# Side-chain substitutions in a minibinder for a dienelactone hydrolase domain

The target was a dienelactone hydrolase domain-containing protein from Sordariomycetes.

Target sequence: MPDLFDGQKLDRGAVPPKSEDKKTQIQAFMAGPANFATNVEKIIRFRQDISLKWPSIEEHVGIFGLCWGGKVAILACGQGNEGQGRKLKASGTAHPGGLDPEDARKTNVPHLLLASPGESADKVAECKKILSSPGYTGEAITYHTMFHGFMGARANLEDEANRNEYERGYKQVAEFFLKHL

Starting binder sequence: QKEKKLLNSLLKLILELMERARRLADEDDDFFFFIFSIFFFYYDKKKGEIVVIFYNPGGAGIKSN

The predicted pose of the binder on its target:
């Protein structure tokens, strides 16, 4: 498996940033270890590595990401899914960071978008339109009562509403990948 | 029937991986497991077997098995 951050870490106290120093730390991390283009390249190399090491093994591989990982996942299933190496067969994201409908336009495999009100409603709607268009296979579902992070770091599983939607979110993930892998 | 059993098994594996990831992130104060989380799904359709790997940014994966 690729080491996407080369062993580097971002302190929990820097998210969300409470000072200019913490903002600078986050910006440097996003420009370095968490750089989207760099991490997409690591996924490309991973696909090439598994094809070289195991050329006769046929496994259907999918990628799913939360927040920042969601943006990496959708990029990996567009330009990041071209060239040599084992192709990813499906992708998905929950409450993605940096949602961009152009990324959805460039996908070349089925894509699942699990959105919250924390993402731009206009961008979610445009992504849904793209993923439902001829030539695409995908789904976009908005969890209207939830928030950015409801399936990840900010989930409160002691809250019944969040727990129910958290579990429903992962059921949709499981259903989507069993259908498309 | 077989398809439903596989779905329930996969969902259970994902939820167990998330529970384990949440516990580890709390212990290590490592927010990357949740803000920067990635899953890889490896499905061998011939064998009917699926493996889920929750990718950890520190280089250690958490497997479903």
């Amino acid at each position: 498996m690729p080491d996407l951050f080369d062993g580097q870490k971002l302190d929990r106290g820097a998210v969300p940033p409470k000072s200019e120093d913490k903002k600078t730390q986050i910006q440097a991390f996003m420009a370095g270890p968490a750089n989207f283009a760099t991490n997409v390249e690591k996924i490309i190399r991973f696909r090439q590595d598994i094809s070289l090491k195991w050329p006769s093994i046929e496994e259907h591989v999918g990628i799913f990401g939360l927040c920042w990982g969601g943006k990496v996942a959708i990029l990996a299933c567009g330009q990041g899914n071209e060239g040599q190496g084992r192709k990813l067969k499906a992708s998905g994201t929950a409450h993605p960071g940096g949602l961009d409908p152009e990324d959805a336009r460039k996908t070349n495999v089925p894509h699942l978008l699990l959105a919250s009100p924390g993402e731009s409603a206009d961008k979610v709607a445009e992504c849904k339109k793209i993923l439902s268009s001829p030539g695409y296979t995908g789904e976009a579902i908005t969890y209207h009562t939830m928030f950015h992070g409801f399936m990840g770091a900010r989930a409160n599983l002691e809250d019944e509403a969040n727990r129910n939607e958290y579990e429903r979110g992962y059921k949709q993930v499981a259903e989507f990948f069993l259908k498309h892998l | 029937q077989k398809e439903k059993k596989l779905l329930n098994s996969l969902l259970k594996l994902i939820l167990e991986l998330m529970e384990r990831a949440r516990r580890l992130a709390d212990e290590d104060d490592d927010f990357f497991f949740f803000i920067f989380s990635i899953f890889f799904f490896y499905y061998d359709k011939k064998k009917g077997e699926i493996v889920v790997i929750f990718y950890n940014p520190g280089g250690a994966g958490i497997k479903s098995n």

All structures and binding outcomes were predicted from modelled interfaces, and none was measured.

## 1. Position 43

Carrying Y to I at position 43, the binder was predicted to bind better, and this variant became the working design. In the binder's first strand, tyrosine had formed a backbone hydrogen bond with target H60 and rested against L181. Isoleucine kept both interactions and also reached target F177 and L178, suggesting that a compact, branched side chain fitted this hydrophobic patch better.

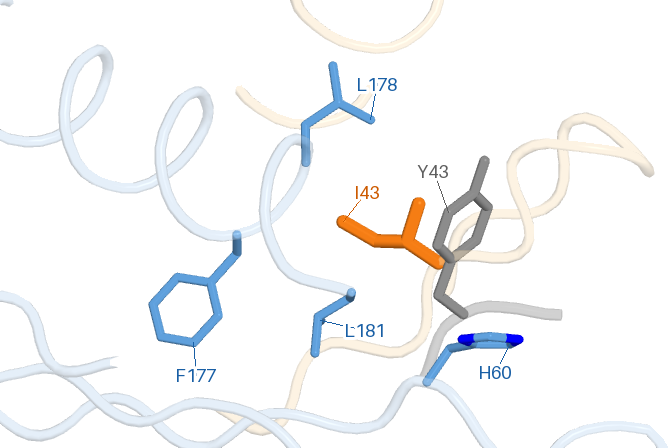
Y to I at position 43 near target H60, F177, L178 and L181, with the old side chain gray, the new one orange and target residues blue. Throughout, dashed lines are the polar contacts of just the one model drawn; the text goes by what most predictions agree on, which may be fewer bonds.

## 2. Positions 31, 38 and 43

There was reason to expect weaker binding from F to A at position 31, I to M at 38 and I to H at 43, which were discarded. Histidine gained a hydrogen bond to the target's L181 backbone but gave up F177 and L178. Methionine, in the same strand, exchanged target I43 and I63 for L4, while position 31 still touched target R12. Poorer hydrophobic packing along the strand was a plausible cause, although no substitution was isolated.

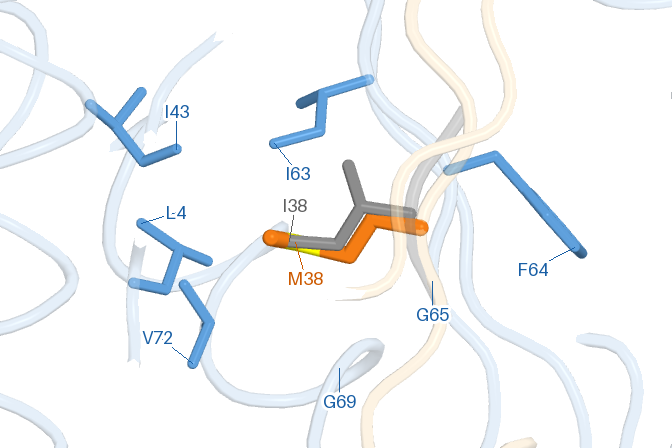
I to M at position 38, with target residues including L4, I43, I63, G69 and V72.

## 3. Positions 10, 26 and 55

With L to S at position 10, D to E at 26 and Y to L at 55, predicted binding deteriorated, and the working design stood. Serine, small and polar, lost the first helix's contact with target A174 at that position. Leucine in the second strand reached target F46 but lost M1 and the hydrogen bond to the P2 backbone. Position 26 made no lasting contact either way. Backbone bonds to target L66 and H60 also disappeared, so the damage may have been distributed.

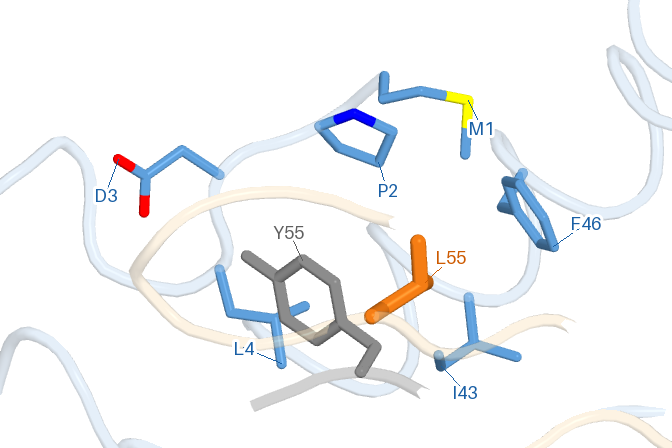
Y to L at position 55, with target M1 to L4, I43 and F46.

## 4. Position 44

Modelling of D to N at position 44 indicated essentially unaltered binding, and the substitution was not kept. Neither side chain engaged the target consistently from this first-strand position, which probably explained why removing the charge mattered little.

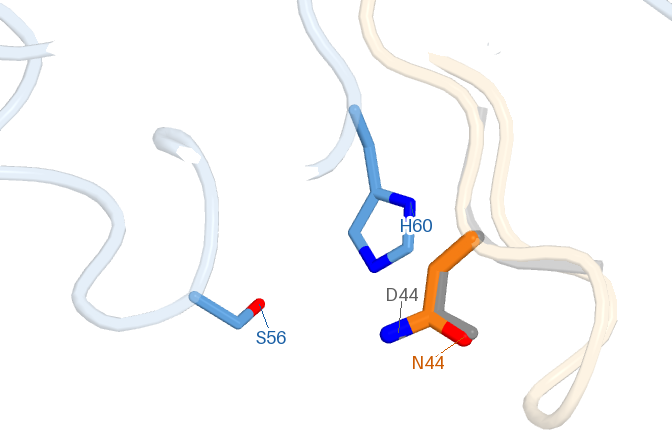
D to N at position 44, with target S56 and H60.

## 5. Positions 11, 26 and 33

A variant with L to F at position 11, D to E at 26 and F to I at 33 was expected to bind about as tightly as the working design, and was set aside. The larger phenylalanine in the first helix added target E167 to existing contacts with Y170 and K171. Isoleucine in the second helix lost target G152 and A153, and position 26 remained unengaged. Gain and loss may have cancelled.

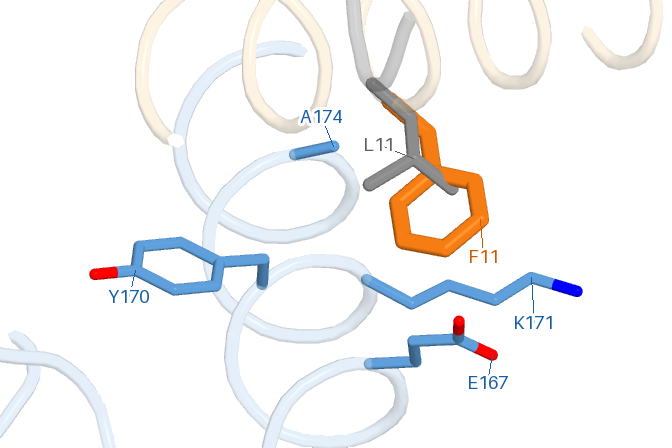
L to F at position 11, with target E167, Y170, K171 and A174.

## 6. Positions 28, 42 and 44

Carrying D to R at position 28, Y to L at 42 and D to N at 44, the binder improved in predicted binding, and all were retained. Leucine in the first strand preserved tyrosine's contacts with target I57 and V61 and extended them to I50 and W54. Asparagine now touched target I57, whereas position 28 had no consistent partner before or after. Since the asparagine had been neutral alone, leucine's fit among nonpolar residues was an attractive explanation, though untested separately.

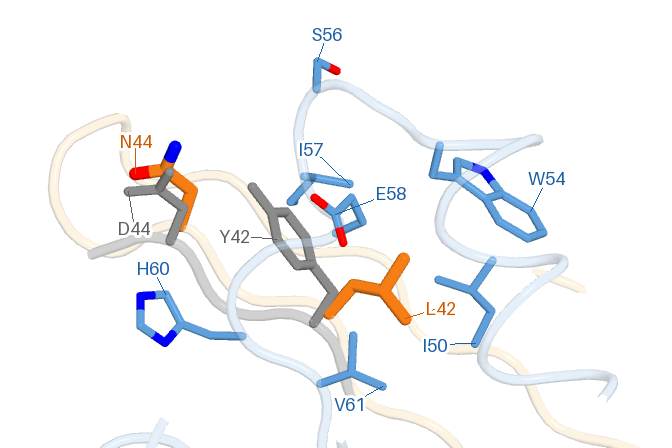
Y to L at position 42 and D to N at 44, with target residues including I50, W54, I57 and V61.

## 7. Position 40

F to Y at position 40 was expected to make binding neither stronger nor weaker, so phenylalanine stayed. Both rings lay among target I43, F46, I50 and I63. Tyrosine added a hydrogen bond to the target's I43 backbone but lost L88. The bond may only have repaid the cost of placing a hydroxyl in hydrophobic surroundings.

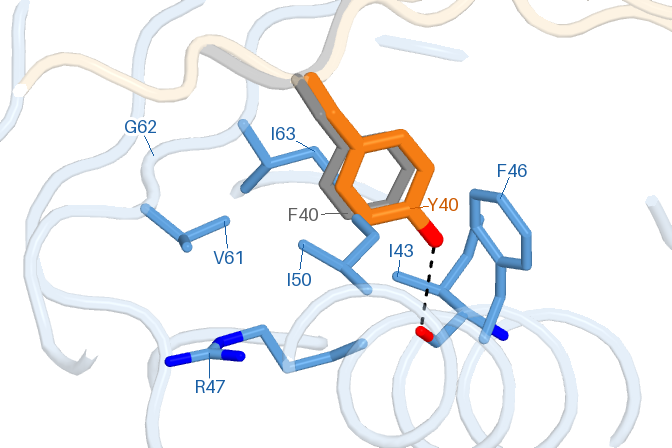
F to Y at position 40, with target residues including I43, F46, I50 and I63.

## 8. Positions 29, 31 and 34

With D to N at position 29, F to S at 31 and F to L at 34, predicted binding improved, giving a new working design. Asparagine, in a loop, settled against target R12, which aspartate had only grazed. In the second helix, serine brushed target A153 as phenylalanine had, and leucine maintained contact with G152 and A153. The rings thus appeared dispensable, but these modest contact changes did not explain the gain or assign it to one substitution.

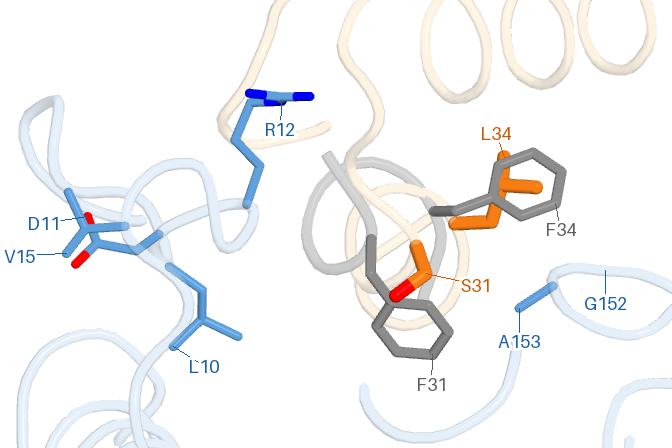
F to L at position 34 and F to S at 31, with target residues including R12, G152 and A153.

## 9. Position 39

For F to L at position 39, the model gave about the same binding, and the substitution was not adopted. Leucine reproduced both the backbone hydrogen bond and the side-chain contact with target F64. This strand position apparently did not require an aromatic ring.

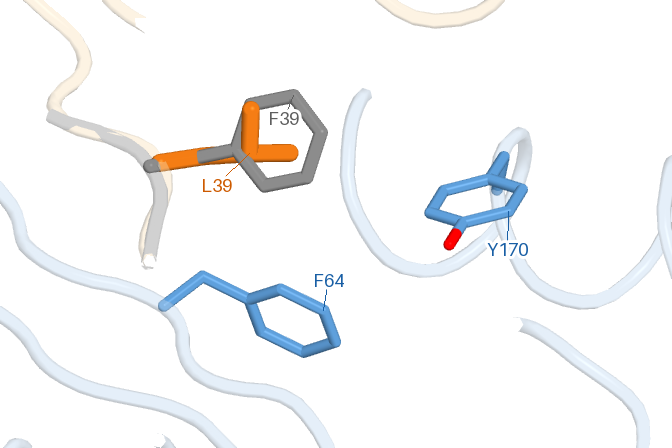
F to L at position 39, with target F64 and Y170.

## 10. Positions 6, 29 and 37

One would have expected the variant with L to V at position 6, N to A at 29 and S to D at 37 to bind about as tightly as the working design, which was kept. Valine still met target L178, while alanine drew back from R12. Aspartate, just before the first strand, retained serine's contact and backbone bond with target L66. That bond required no particular side chain, which may account for the tolerance of a charge.

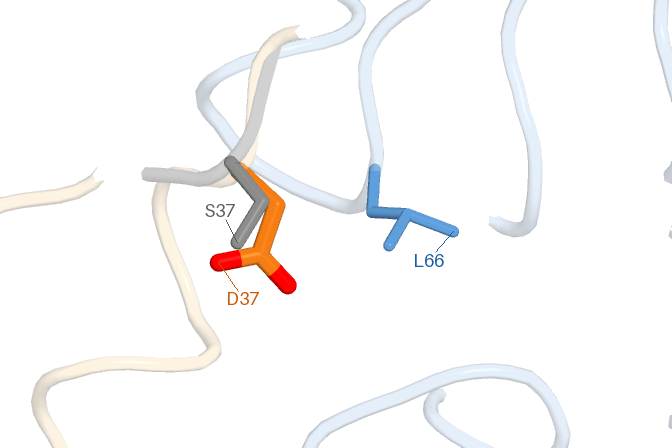
S to D at position 37, with target L66.

## 11. Position 60

Carrying A to L at position 60, the binder was predicted to bind more strongly, and the substitution was carried forward. Both residues touched target M1 from the third strand, but leucine offered more nonpolar surface. Binder Y55 also regained a hydrogen bond to the target's P2 backbone, and binder N56 paired with the L4 backbone. Leucine may therefore have helped secure the target's N-terminal segment.

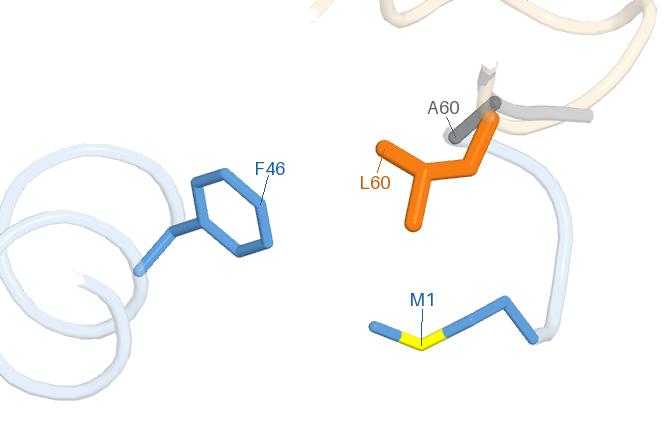
A to L at position 60, with target M1 and F46.

## 12. Position 34

There was reason to expect that L to Y at position 34 weakened binding, and leucine was kept. Tyrosine added target G152 to the contact with A153, but binder S31 lost its contact and hydrogen bond with A153, and binder F32 lost target V15. The bulkier ring may have shifted the second helix, consistent with the earlier gain when phenylalanine here was among the residues replaced.

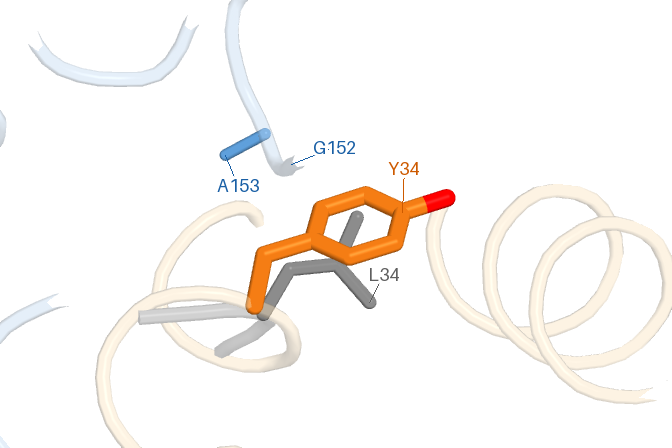
L to Y at position 34, with target G152 and A153.

## 13. Position 57

With P to Y at position 57, predicted binding deteriorated, so proline remained. Proline had lain against target L4 and F5, whereas tyrosine touched F5 and K9. Binder Y55 gained a hydrogen bond to target L4, but neighbouring N56 lost its backbone pairing there, and binder S31 left target A153. Proline's rigidity may have held this loop in a favorable shape.

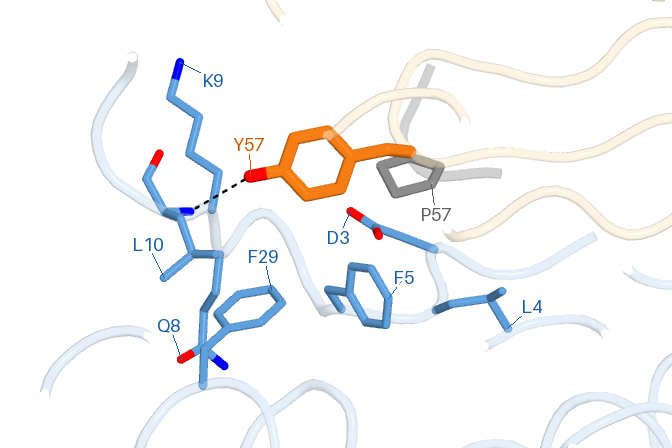
P to Y at position 57, with target residues including L4, F5 and K9.

## 14. Position 35

The model indicated little change in binding for I to W at position 35, which was not retained. At the end of the second helix, tryptophan kept the contact with target C67 and the backbone bond to W68, but lost the bond to G69. It reached target A153 while binder S31 lost that residue, suggesting an exchange without net benefit.

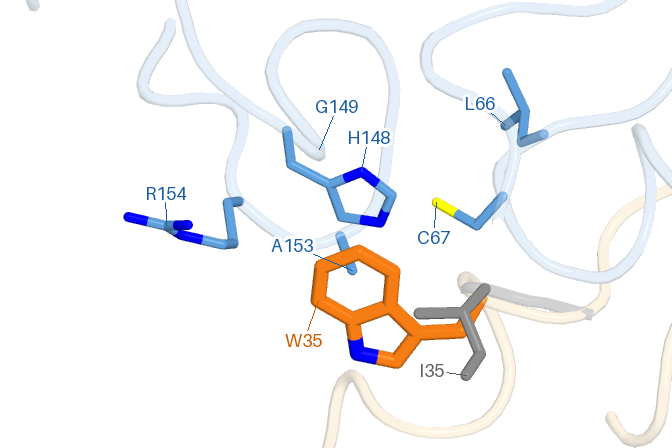
I to W at position 35, with target residues including L66, C67 and A153.

## 15. Position 32

The variant with F to M at position 32 was expected to bind about as tightly, leaving the working design unchanged. Phenylalanine in the second helix had touched target L10 and V15, and methionine kept only V15. Binder D30 meanwhile met target R12, possibly offsetting the loss.

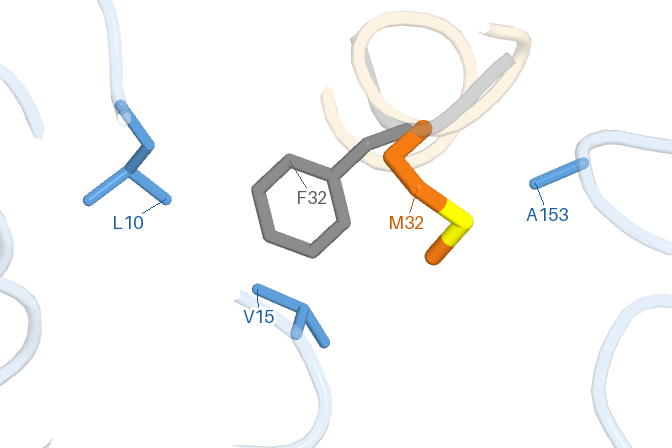
F to M at position 32, with target L10, V15 and A153.

## The resulting design and the target's preferences

The best design emerged in round 11 and combined the substitutions of rounds 1, 6, 8 and 11. It was predicted to bind far better than the starting design, with a confidently modelled interface.

Final binder sequence: QKEKKLLNSLLKLILELMERARRLADERNDSFFLIFSIFFFLINKKKGEIVVIFYNPGGLGIKSN

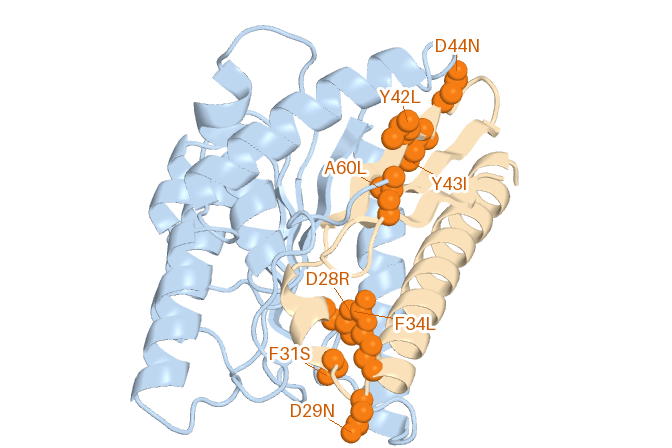
The final complex, with the target pale blue, the binder pale orange and side chains differing from the start as orange spheres.

The predictions favored a hydrophobic first strand, hydrogen-bonded through binder F39 and F41 to the backbone of target F64 and G62. Along it, they favored isoleucine at 38, an aromatic ring at 40, leucine at 42 facing target I50 and W54, and isoleucine at 43 facing L178 and L181. Nonpolar binder residues at 6, 7, 10, 11, 14, 15 and 18 covered the target helix from Y170 to L178. Binder I35 and F36 engaged target W68, while Y55, N56, P57 and a leucine at 60 held the target's N-terminus.

The predictions argued against tyrosine at binder positions 34, 43 and 57 and, less certainly because the substitutions were grouped, against serine at 10, methionine at 38, histidine at 43 and leucine at 55. Overall, they favored well-fitted aliphatic side chains and preserved backbone pairing over added aromatic bulk.